What a nanobody needs to grip bacterial ribosomal protein bS6

The target is the small ribosomal subunit protein bS6 from a Candidate phyla bacterium.

Target sequence: MLIIWPGGFMRSYENILILDPTIEEDAIEKELKEIENLIKKGGGEIISIDKWGKKKLAYPIKKNDTGYYFLLNLKLKPKAVGDIELKYKLNQNILRYSIIGKEEDAKL

The binder is a nanobody, with residues numbered straight along the chain.

Starting binder sequence: EVQLVESGGGQVETGGSLRLSCQASGSISSLDLVAWFRQRPGKEREFVATITIADGSTTYGSSVKGRFTISRDNAKSTVYLQMNSLKPEDTAVYYCYALGRGGSSWGQGTQVTVSS

Backbone model:
Amino acid sequence: MLIIWPGGFMRSYENILILDPTIEEDAIEKELKEIENLIKKGGGEIISIDKWGKKKLAYPIKKNDTGYYFLLNLKLKPKAVGDIELKYKLNQNILRYSIIGKEEDAKL
Amino acid sequence: EVQLVESGGGQVETGGSLRLSCQASGSISSLDLVAWFRQRPGKEREFVATITIADGSTTYGSSVKGRFTISRDNAKSTVYLQMNSLKPEDTAVYYCYALGRGGSSWGQGTQVTVSS
Repeated sequence: MLIIWPGGFMRSYENILILDPTIEEDAIEKELKEIENLIKKGGGEIISIDKWGKKKLAYPIKKNDTGYYFLLNLKLKPKAVGDIELKYKLNQNILRYSIIGKEEDAKL
Repeated sequence: EVQLVESGGGQVETGGSLRLSCQASGSISSLDLVAWFRQRPGKEREFVATITIADGSTTYGSSVKGRFTISRDNAKSTVYLQMNSLKPEDTAVYYCYALGRGGSSWGQGTQVTVSS
């Protein structure tokens, strides 16, 4: 069931993630599902997940010189972004992240 | 805290070519990736292409693969988007994006208009 909100409740976001390359492939999939559940628990929706693959890092992180790169297209309540970022910061499998609002550029 | 400035946008006819530039305020060698996104009229912003700075590997959105090429010139602190075989649906504002350990940055965008 799709609920259409006024523009102030749900906005679109690009979320880039770089995950720890030392976790097994099935653990990567489990990590992504946990992230999906986090987003849904905050009332968000995942529009798409683009898997960019294993790529080099500019500087090693936790002795890794590569990471798994993802682009997630999300719809989130703006107030949920801070909560999601806090969870990402505490997640030891997430090496780097960015969440940027698509509509914030248009308004500002 | 890298600042990004796009240039190279303009008007071009269907089938034509343009090259966009994204110049960074400092060295790009410390960045993990630089990417191009675009926002077509009436559409949400979408991914176009990305380049991993350390190894030069690239990834493209399905709608531009084979027509667009992303590249880098570390000496000039610049990333390019070569756009060939342009179509009216490529009309958009193109944004440069960078991600590294200092965080993420967006440019202000450059307009590309493809006339039929």

Every structure and every binding effect described here is a computational prediction, not a measurement.

The starting sequence is the first working design. In it, binder Ser57 hydrogen-bonds to target Lys55, and binder Ser104 hydrogen-bonds to target Ser98. What happens in a mutant with proline in place of Ser57 and aspartate in place of Ser104?

Result: the mutant is predicted to weaken binding, so the working design stays as it is. Asp104 keeps the bond to Ser98, but Pro57 hardly meets Lys55. A likely reason is that proline's side chain cannot hydrogen-bond, though the mutations are not separated.

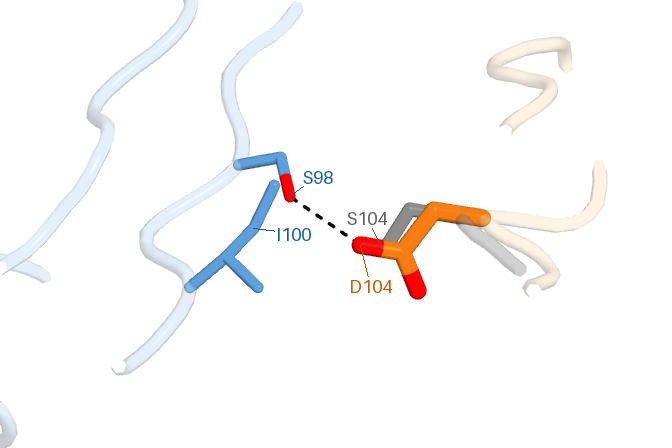
Aspartate in place of Ser104 on the binder, near target Ser98 and Ile100, with the old side chain gray, the new one orange and the target blue. Only one of the repeated predictions is pictured each time, with dashes for its possible hydrogen bonds; the text follows the consensus of the predictions, so the two can differ.

Binder Thr59 packs against target Trp52 and hydrogen-bonds to Lys55, while its neighbor Thr58 makes only slight contact with Lys55. How does a mutant fare with methionine in place of Thr59 and tyrosine in place of Thr58?

Result: it underperforms the working design by a wide margin in silico and is dropped. Met59 still packs on Trp52 but loses the bond to Lys55, and Tyr58 touches the target no more than threonine does. The lost polar contact probably matters, since methionine is a poor hydrogen-bonding partner.

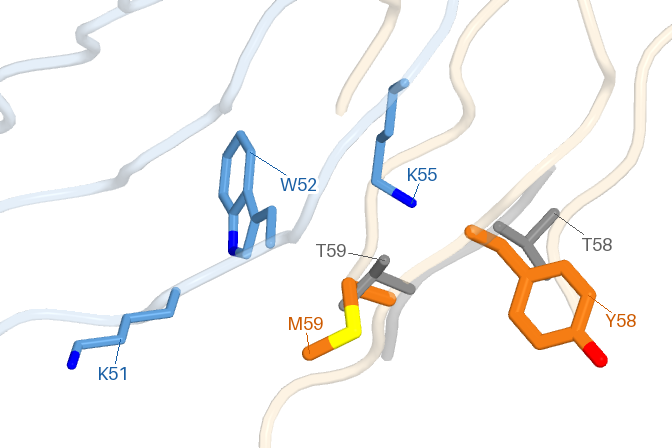
Methionine in place of Thr59 and tyrosine in place of Thr58, with target Lys51, Trp52 and Lys55.

Binder Arg101 lies against target Tyr59. Suppose serine goes in place of Arg101, together with phenylalanine in place of Ser57 and aspartate in place of Ser104, the last two replacing residues that hydrogen-bond to Lys55 and Ser98. Does the interface hold?

Result: binding is predicted to weaken greatly, and the working design is unchanged. The model does not place this mutant reliably on the target, so no new contacts can be read. Serine is much smaller than arginine and may leave Tyr59 uncovered, but any of the three mutations could be responsible.

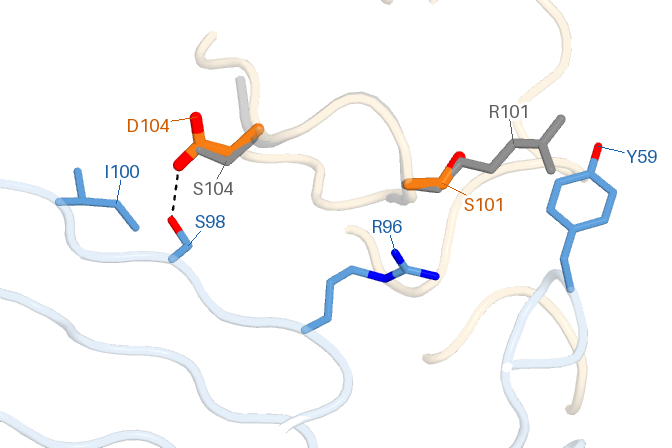
Aspartate in place of Ser104 and serine in place of Arg101, with target Tyr59, Arg96, Ser98 and Ile100.

Binder Tyr97 packs on target Ile16 and hydrogen-bonds to Ser98. Binder Asp55 packs on Lys56 and its side chain bonds to that residue's backbone. Can leucine stand in place of Tyr97 while threonine stands in place of Asp55?

Result: this mutant falls far behind the working design in silico, which therefore stands. Its binding position cannot be modelled with confidence. Leucine can pack on Ile16 but cannot hydrogen-bond to Ser98, which may be part of the problem; the share due to Asp55 is unknown.

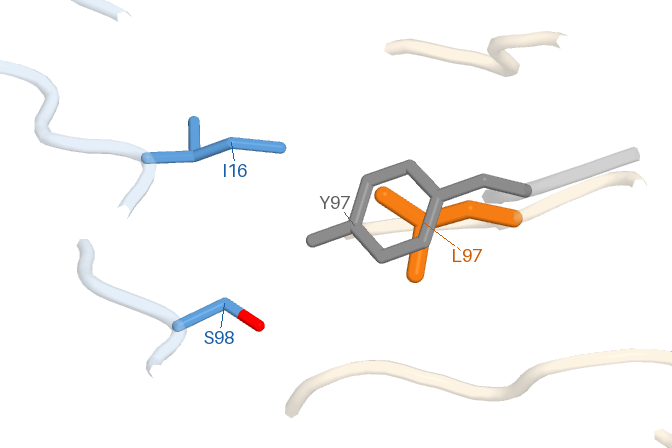
Leucine in place of Tyr97, with target Ile16 and Ser98.

Binder Asp32 forms a salt bridge with target Arg96, bonds to the backbone of Ala58 and packs on Ile18. Binder Thr50 packs on Trp52, and Ser29 only grazes Ala58. What follows from leucine in place of Asp32, valine in place of Thr50 and tyrosine in place of Ser29?

Result: the mutant is predicted to strengthen binding, and all three mutations carry forward into the working design. Leu32 gives up the salt bridge and instead packs on Leu57, Tyr59 and Ile61. Val50 still packs on Trp52, and Tyr29 makes only light contact. Greasy packing at position 32 may outweigh the lost charge pairing, although the three changes arrive together.

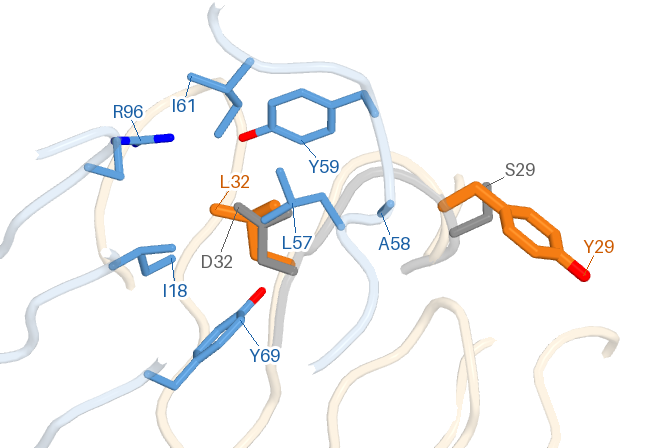
Leucine in place of Asp32 and tyrosine in place of Ser29, with target Ile18, Leu57, Ala58, Tyr59, Ile61, Tyr69 and Arg96.

Binder Thr52 now packs on target Lys55 and Tyr69, and binder Ala54 packs on Lys56 and Ala58. Is there room for tyrosine in place of Ala54, alongside valine in place of Thr52?

Result: the mutant underperforms badly in silico, and neither mutation is kept. No trustworthy placement emerges from the model. Tyrosine is far bulkier than alanine, so crowding is a plausible cause, but valine's part cannot be ruled out.

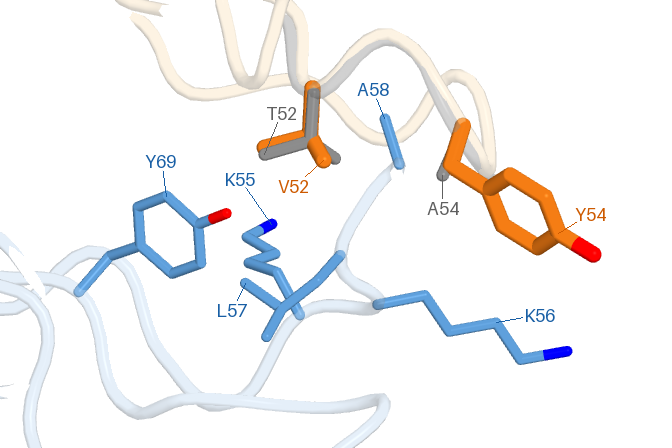
Tyrosine in place of Ala54 and valine in place of Thr52, with target Lys55, Lys56, Leu57, Ala58 and Tyr69.

Leu32 of the binder covers target Leu57, Tyr59 and Ile61; Ser30 brushes Tyr59; and the backbone of Gly100 bonds to Arg96. Would a larger surface help, with tryptophan in place of Leu32, phenylalanine in place of Ser30 and glutamine in place of Gly100?

Result: binding is predicted to weaken, and the working design stays put. Trp32 reaches more of the target, adding Ile18, Ala58 and Arg96, and Gln100 keeps the backbone bond. Phe30, however, finds no lasting contact. The contacts do not fully explain the loss.

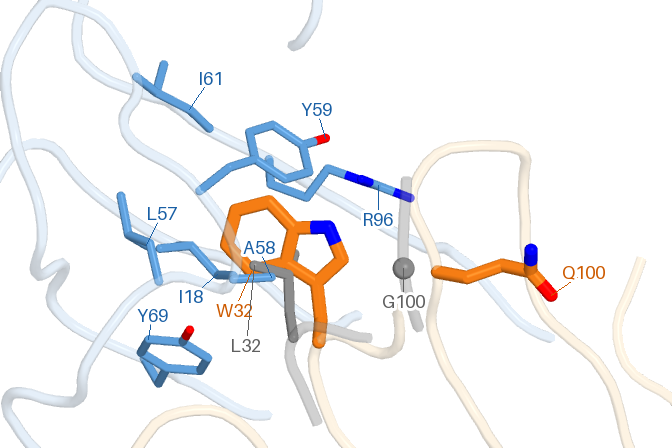
Tryptophan in place of Leu32 and glutamine in place of Gly100, with target Ile18, Leu57, Ala58, Tyr59, Ile61, Tyr69 and Arg96.

What about a smaller aromatic ring? This mutant has phenylalanine in place of Leu32, which packs on target Leu57, Tyr59 and Ile61, and lysine in place of Thr58, which scarcely meets Lys55.

Result: there is essentially no predicted change, so the working design is retained. Phe32 also reaches Ile18, Ala58 and Arg96, but backbone bonds from binder Gly100 to Arg96 and from Arg101 to Tyr59 disappear. These gains and losses may offset each other. Lys58 still makes little contact.

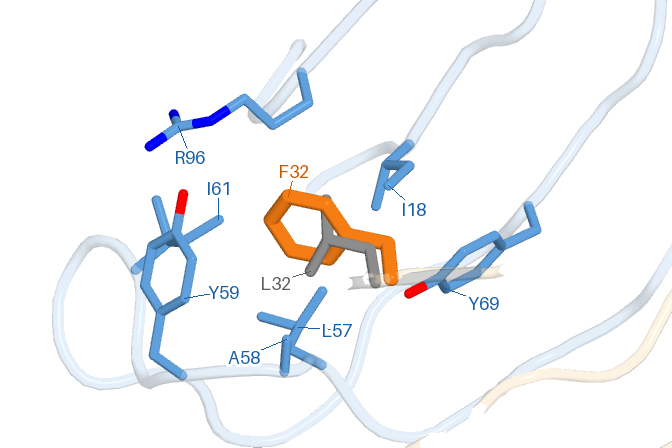
Phenylalanine in place of Leu32, with target Ile18, Leu57, Ala58, Tyr59, Ile61, Tyr69 and Arg96.

Isoleucine has the same size as leucine but a different branching. How does it do in place of Leu32, with its packing on Leu57, Tyr59 and Ile61, when lysine also goes in place of Thr59, which packs on target Trp52 and hydrogen-bonds to Lys55?

Result: the mutant is predicted to bind far more weakly, and the working design does not change. The model settles on no dependable arrangement. Lys59 would put a positive charge near the positive Lys55, a likely source of repulsion, but the effect of Ile32 alone stays unknown.

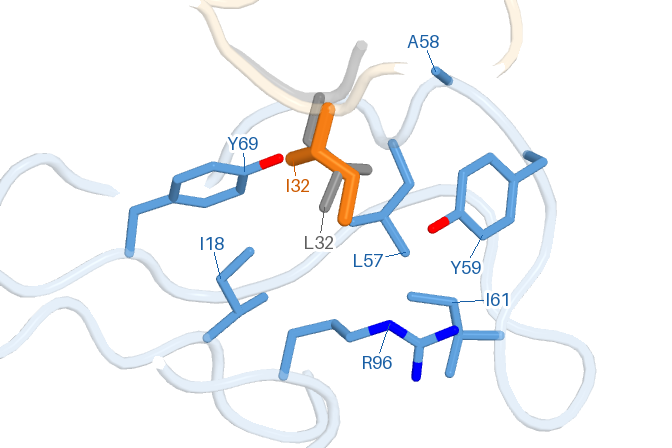
Isoleucine in place of Leu32, with target Ile18, Leu57, Ala58, Tyr59, Ile61, Tyr69 and Arg96.

Binder Tyr97 packs on target Ile16 and Ile100 and hydrogen-bonds to Ser98, next to Gly100 with its backbone bond to Arg96. Can this loop accept aspartate in place of Tyr97 and proline in place of Gly100?

Result: the mutant does much worse than the working design in silico and is set aside. Its pose is too uncertain to interpret. A charged aspartate is a poor match for two isoleucines, which may contribute, as may the stiffer proline.

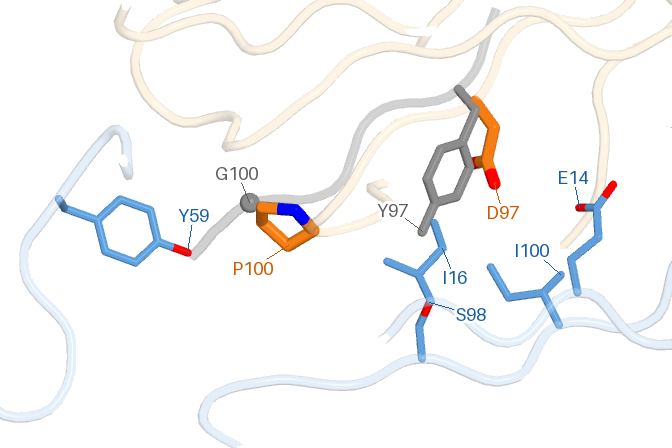
Aspartate in place of Tyr97 and proline in place of Gly100, with target Glu14, Ile16, Tyr59, Ser98 and Ile100.

Binder Leu33 packs on target Tyr69, Leu99 packs on Arg96, and Ser57 both packs on and hydrogen-bonds to Lys55. What do methionine in place of Leu33, isoleucine in place of Leu99 and aspartate in place of Ser57 do together?

Result: predicted binding weakens, and none of the three is adopted. Met33 adds contact with Ile16, and Asp57 gains a salt bridge with Lys55. But Ile99 moves from Arg96 to Ile16, and Gly100 loses its backbone bond to Arg96. Weaker hold on Arg96 may explain the drop, though the mutations are not isolated.

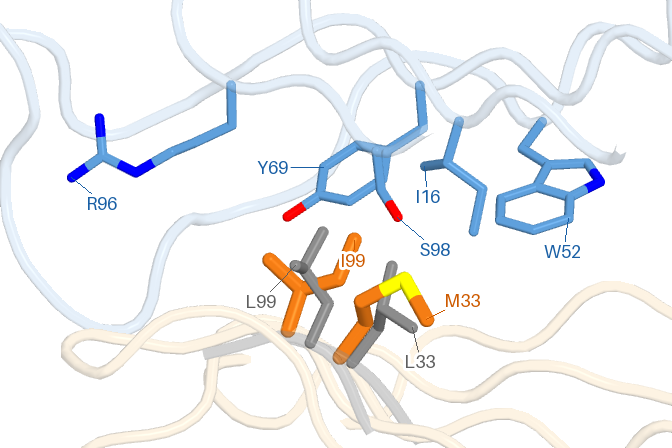
Methionine in place of Leu33 and isoleucine in place of Leu99, with target Ile16, Trp52, Tyr69, Arg96 and Ser98.

Leu99 of the binder packs on target Arg96 alone, and Leu31 merely skims Ala58. What changes with phenylalanine in place of Leu99 and threonine in place of Leu31?

Result: the mutant outperforms the working design in silico, and both mutations are carried forward. Phe99 now packs on Ile16, Arg96, Tyr97 and Ser98, while Thr31 touches Ala58 as lightly as before. The broad aromatic ring is the likelier source of the gain, but the pair is not separated here.

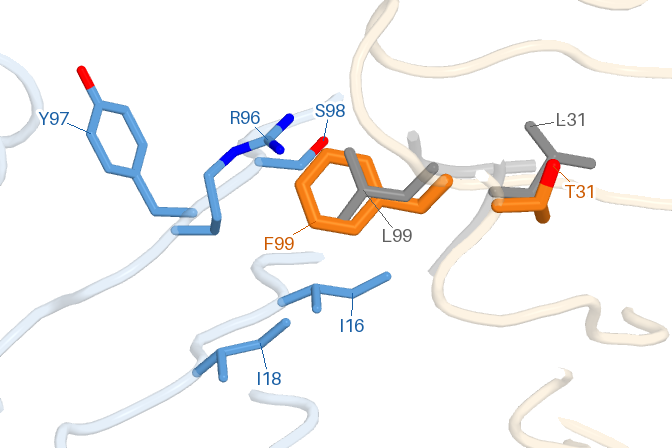
Phenylalanine in place of Leu99 and threonine in place of Leu31, with target Ile16, Ile18, Arg96, Tyr97 and Ser98.

Binder Arg101 packs on target Tyr59 and bonds to it through its backbone; Tyr97 packs on Ile16 and Ile100; Thr31 lightly meets Ala58. Does the design tolerate methionine in place of Arg101, leucine in place of Tyr97 and valine in place of Thr31?

Result: binding is predicted to weaken sharply, and the working design is kept. Met101 preserves both contacts with Tyr59, and Val31 is as peripheral as threonine. Leu97 barely reaches Ile16 and loses Ile100. The missing aromatic ring at 97 is therefore a reasonable suspect.

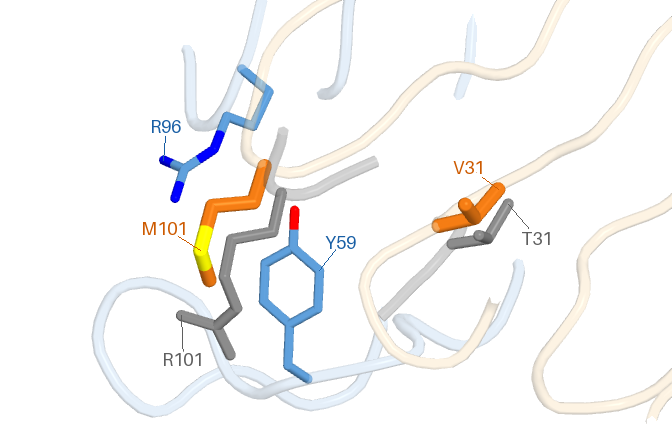
Methionine in place of Arg101 and valine in place of Thr31, with target Tyr59 and Arg96.

Should position 32 be charged after all? This mutant has aspartate in place of Leu32, which packs on target Leu57 and Tyr59; threonine in place of Val50, which packs on Trp52; and serine in place of Asp55, which packs on Lys56 and bonds to its backbone.

Result: the mutant trails the working design by a large margin in silico, and all three mutations are discarded. Asp32 regains a salt bridge with Arg96 and a bond to the backbone of Ala58, but loses Tyr59. Thr50 still packs on Trp52, while Ser55 hardly touches Lys56. Lost nonpolar packing at 32 and lost charge at 55 are both possible causes.

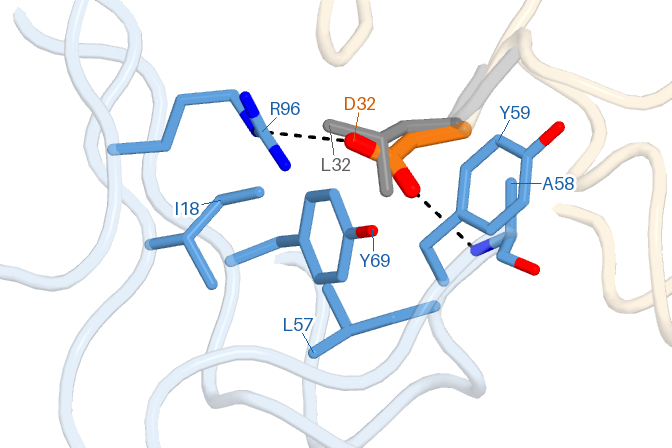
Aspartate in place of Leu32, with target Ile18, Leu57, Ala58, Tyr59, Tyr69 and Arg96.

Binder Ala54 packs on the positive target residue Lys56, and Phe99 packs on Ile16, Arg96, Tyr97 and Ser98. Does aspartate in place of Ala54 help when leucine is in place of Phe99?

Result: predicted binding becomes far weaker, and the working design remains. Asp54 does form a salt bridge with Lys56 and packs on Leu57 and Ala58, yet Leu99 keeps only Arg96. The smaller side chain at 99 probably costs packing, though Asp54 may also do harm.

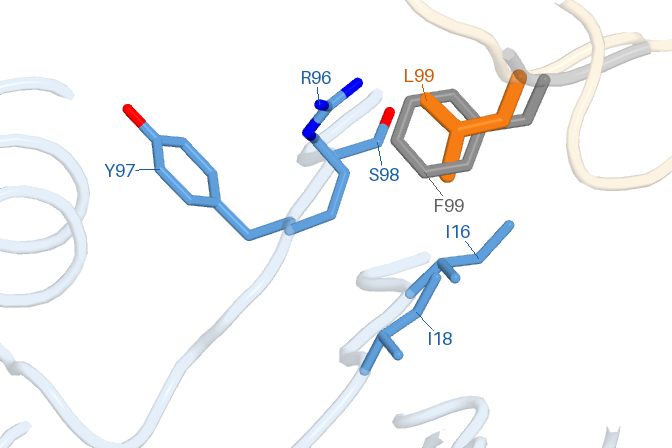
Leucine in place of Phe99, with target Ile16, Ile18, Arg96, Tyr97 and Ser98.

Val50 of the binder packs on target Trp52, and Ser30 packs on Tyr59. Can tryptophan in place of Val50 gain more, with arginine in place of Ser30?

Result: the mutant is predicted to weaken binding greatly, so neither mutation stays. Trp50 does touch more, reaching Ile16 and Leu71 as well as Trp52. Yet binder Ser57 and Thr59 lose their hydrogen bonds to Lys55, and Arg30 barely meets Tyr59. The bulk of tryptophan may disturb its neighbors.

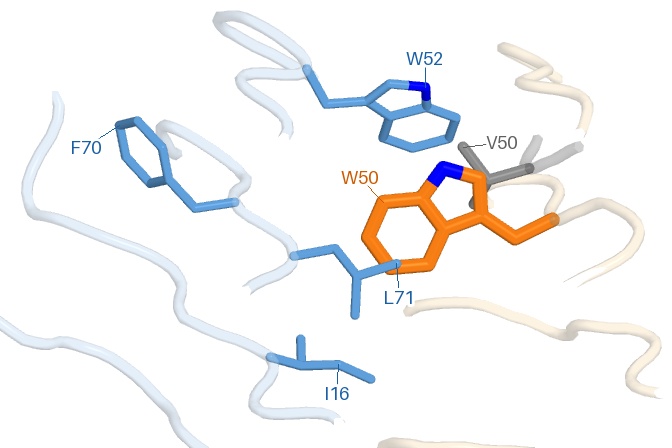
Tryptophan in place of Val50, with target Ile16, Trp52, Phe70 and Leu71.

What if leucine again goes in place of Phe99, with its packing on target Ile16, Arg96, Tyr97 and Ser98, but now beside tryptophan in place of Tyr29, which only brushes Ala58?

Result: the mutant underperforms in silico, and the working design holds. Leu99 has only faint contact with Ile16, Arg96 and Ser98, while Trp29 meets Ala58 as lightly as tyrosine does. The loss fits leucine's smaller, non-aromatic side chain.

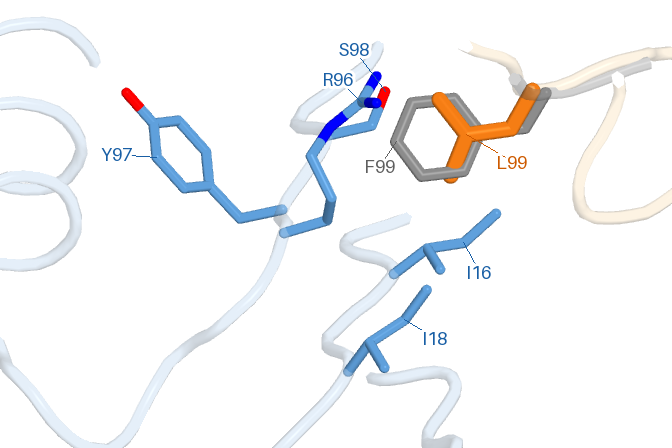
Leucine in place of Phe99, with target Ile16, Ile18, Arg96, Tyr97 and Ser98.

Binder Ser57 packs on and hydrogen-bonds to target Lys55, Ser30 packs on Tyr59, and Gly103 grazes Arg96. What is the effect of tyrosine in place of Ser57, aspartate in place of Ser30 and arginine in place of Gly103?

Result: predicted binding is about level with the working design, which is not replaced. Tyr57 loses the hydrogen bond but packs on both Trp52 and Lys55, a trade that may balance out. Asp30 touches Tyr59 less, and Arg103 finds no stable partner.

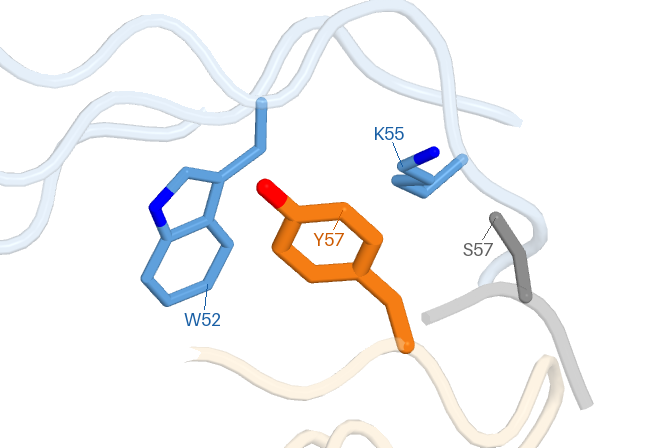
Tyrosine in place of Ser57, with target Trp52 and Lys55.

The best design overall carries Tyr29, Thr31, Leu32, Val50 and Phe99, and is predicted to bind far more strongly than the starting design.

Best binder sequence: EVQLVESGGGQVETGGSLRLSCQASGSIYSTLLVAWFRQRPGKEREFVAVITIADGSTTYGSSVKGRFTISRDNAKSTVYLQMNSLKPEDTAVYYCYAFGRGGSSWGQGTQVTVSS

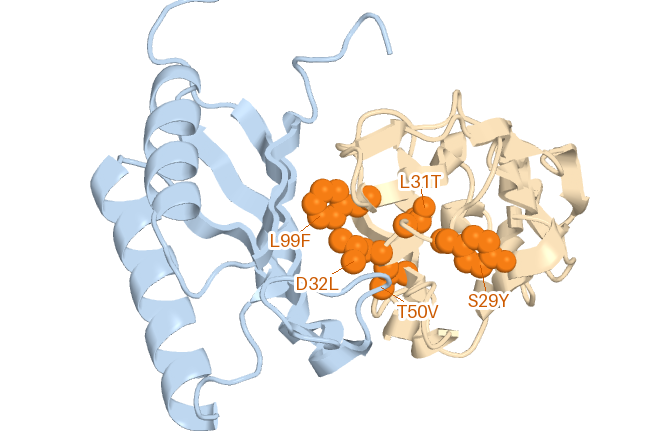
The whole complex, with the target pale blue, the binder pale orange and the side chains that differ from the start shown as orange spheres.

What does this target want from a binder? The predictions favor a nonpolar side chain at position 32, set against target Leu57 and Tyr59. Leucine and phenylalanine rank alike there, while tryptophan, isoleucine and a return to aspartate all appear in weaker mutants. At 99 they favor phenylalanine, packed across Ile16, Arg96, Tyr97 and Ser98; every mutant that replaces it with leucine ranks lower. Tyrosine looks best at 97, against Ile16 and Ile100, since leucine and aspartate appear only in much weaker mutants.

Around target Trp52, Lys55 and Lys56, modest side chains do well: valine at 50, threonine at 52 and 59, and alanine at 54. Asp55 also seems worth keeping for its bond to the backbone of Lys56. Position 57 is more flexible, as serine and tyrosine rank alike, but proline, phenylalanine and aspartate come with losses. Most of these mutations were made in combination, so the blame at any one position stays tentative.

The binder's framework contributes too: Glu44 pairs with Lys75 and Lys102, Arg45 pairs with Glu14, and Phe37, Phe47 and Trp106 pack on the target. None of these was varied, so their importance is inferred from contacts alone.

The predictions advise against bulk at 50 and 54, lysine at 59 beside Lys55, and trading packing for a new salt bridge. More contacts, or an extra charge pair, do not by themselves mean stronger predicted binding.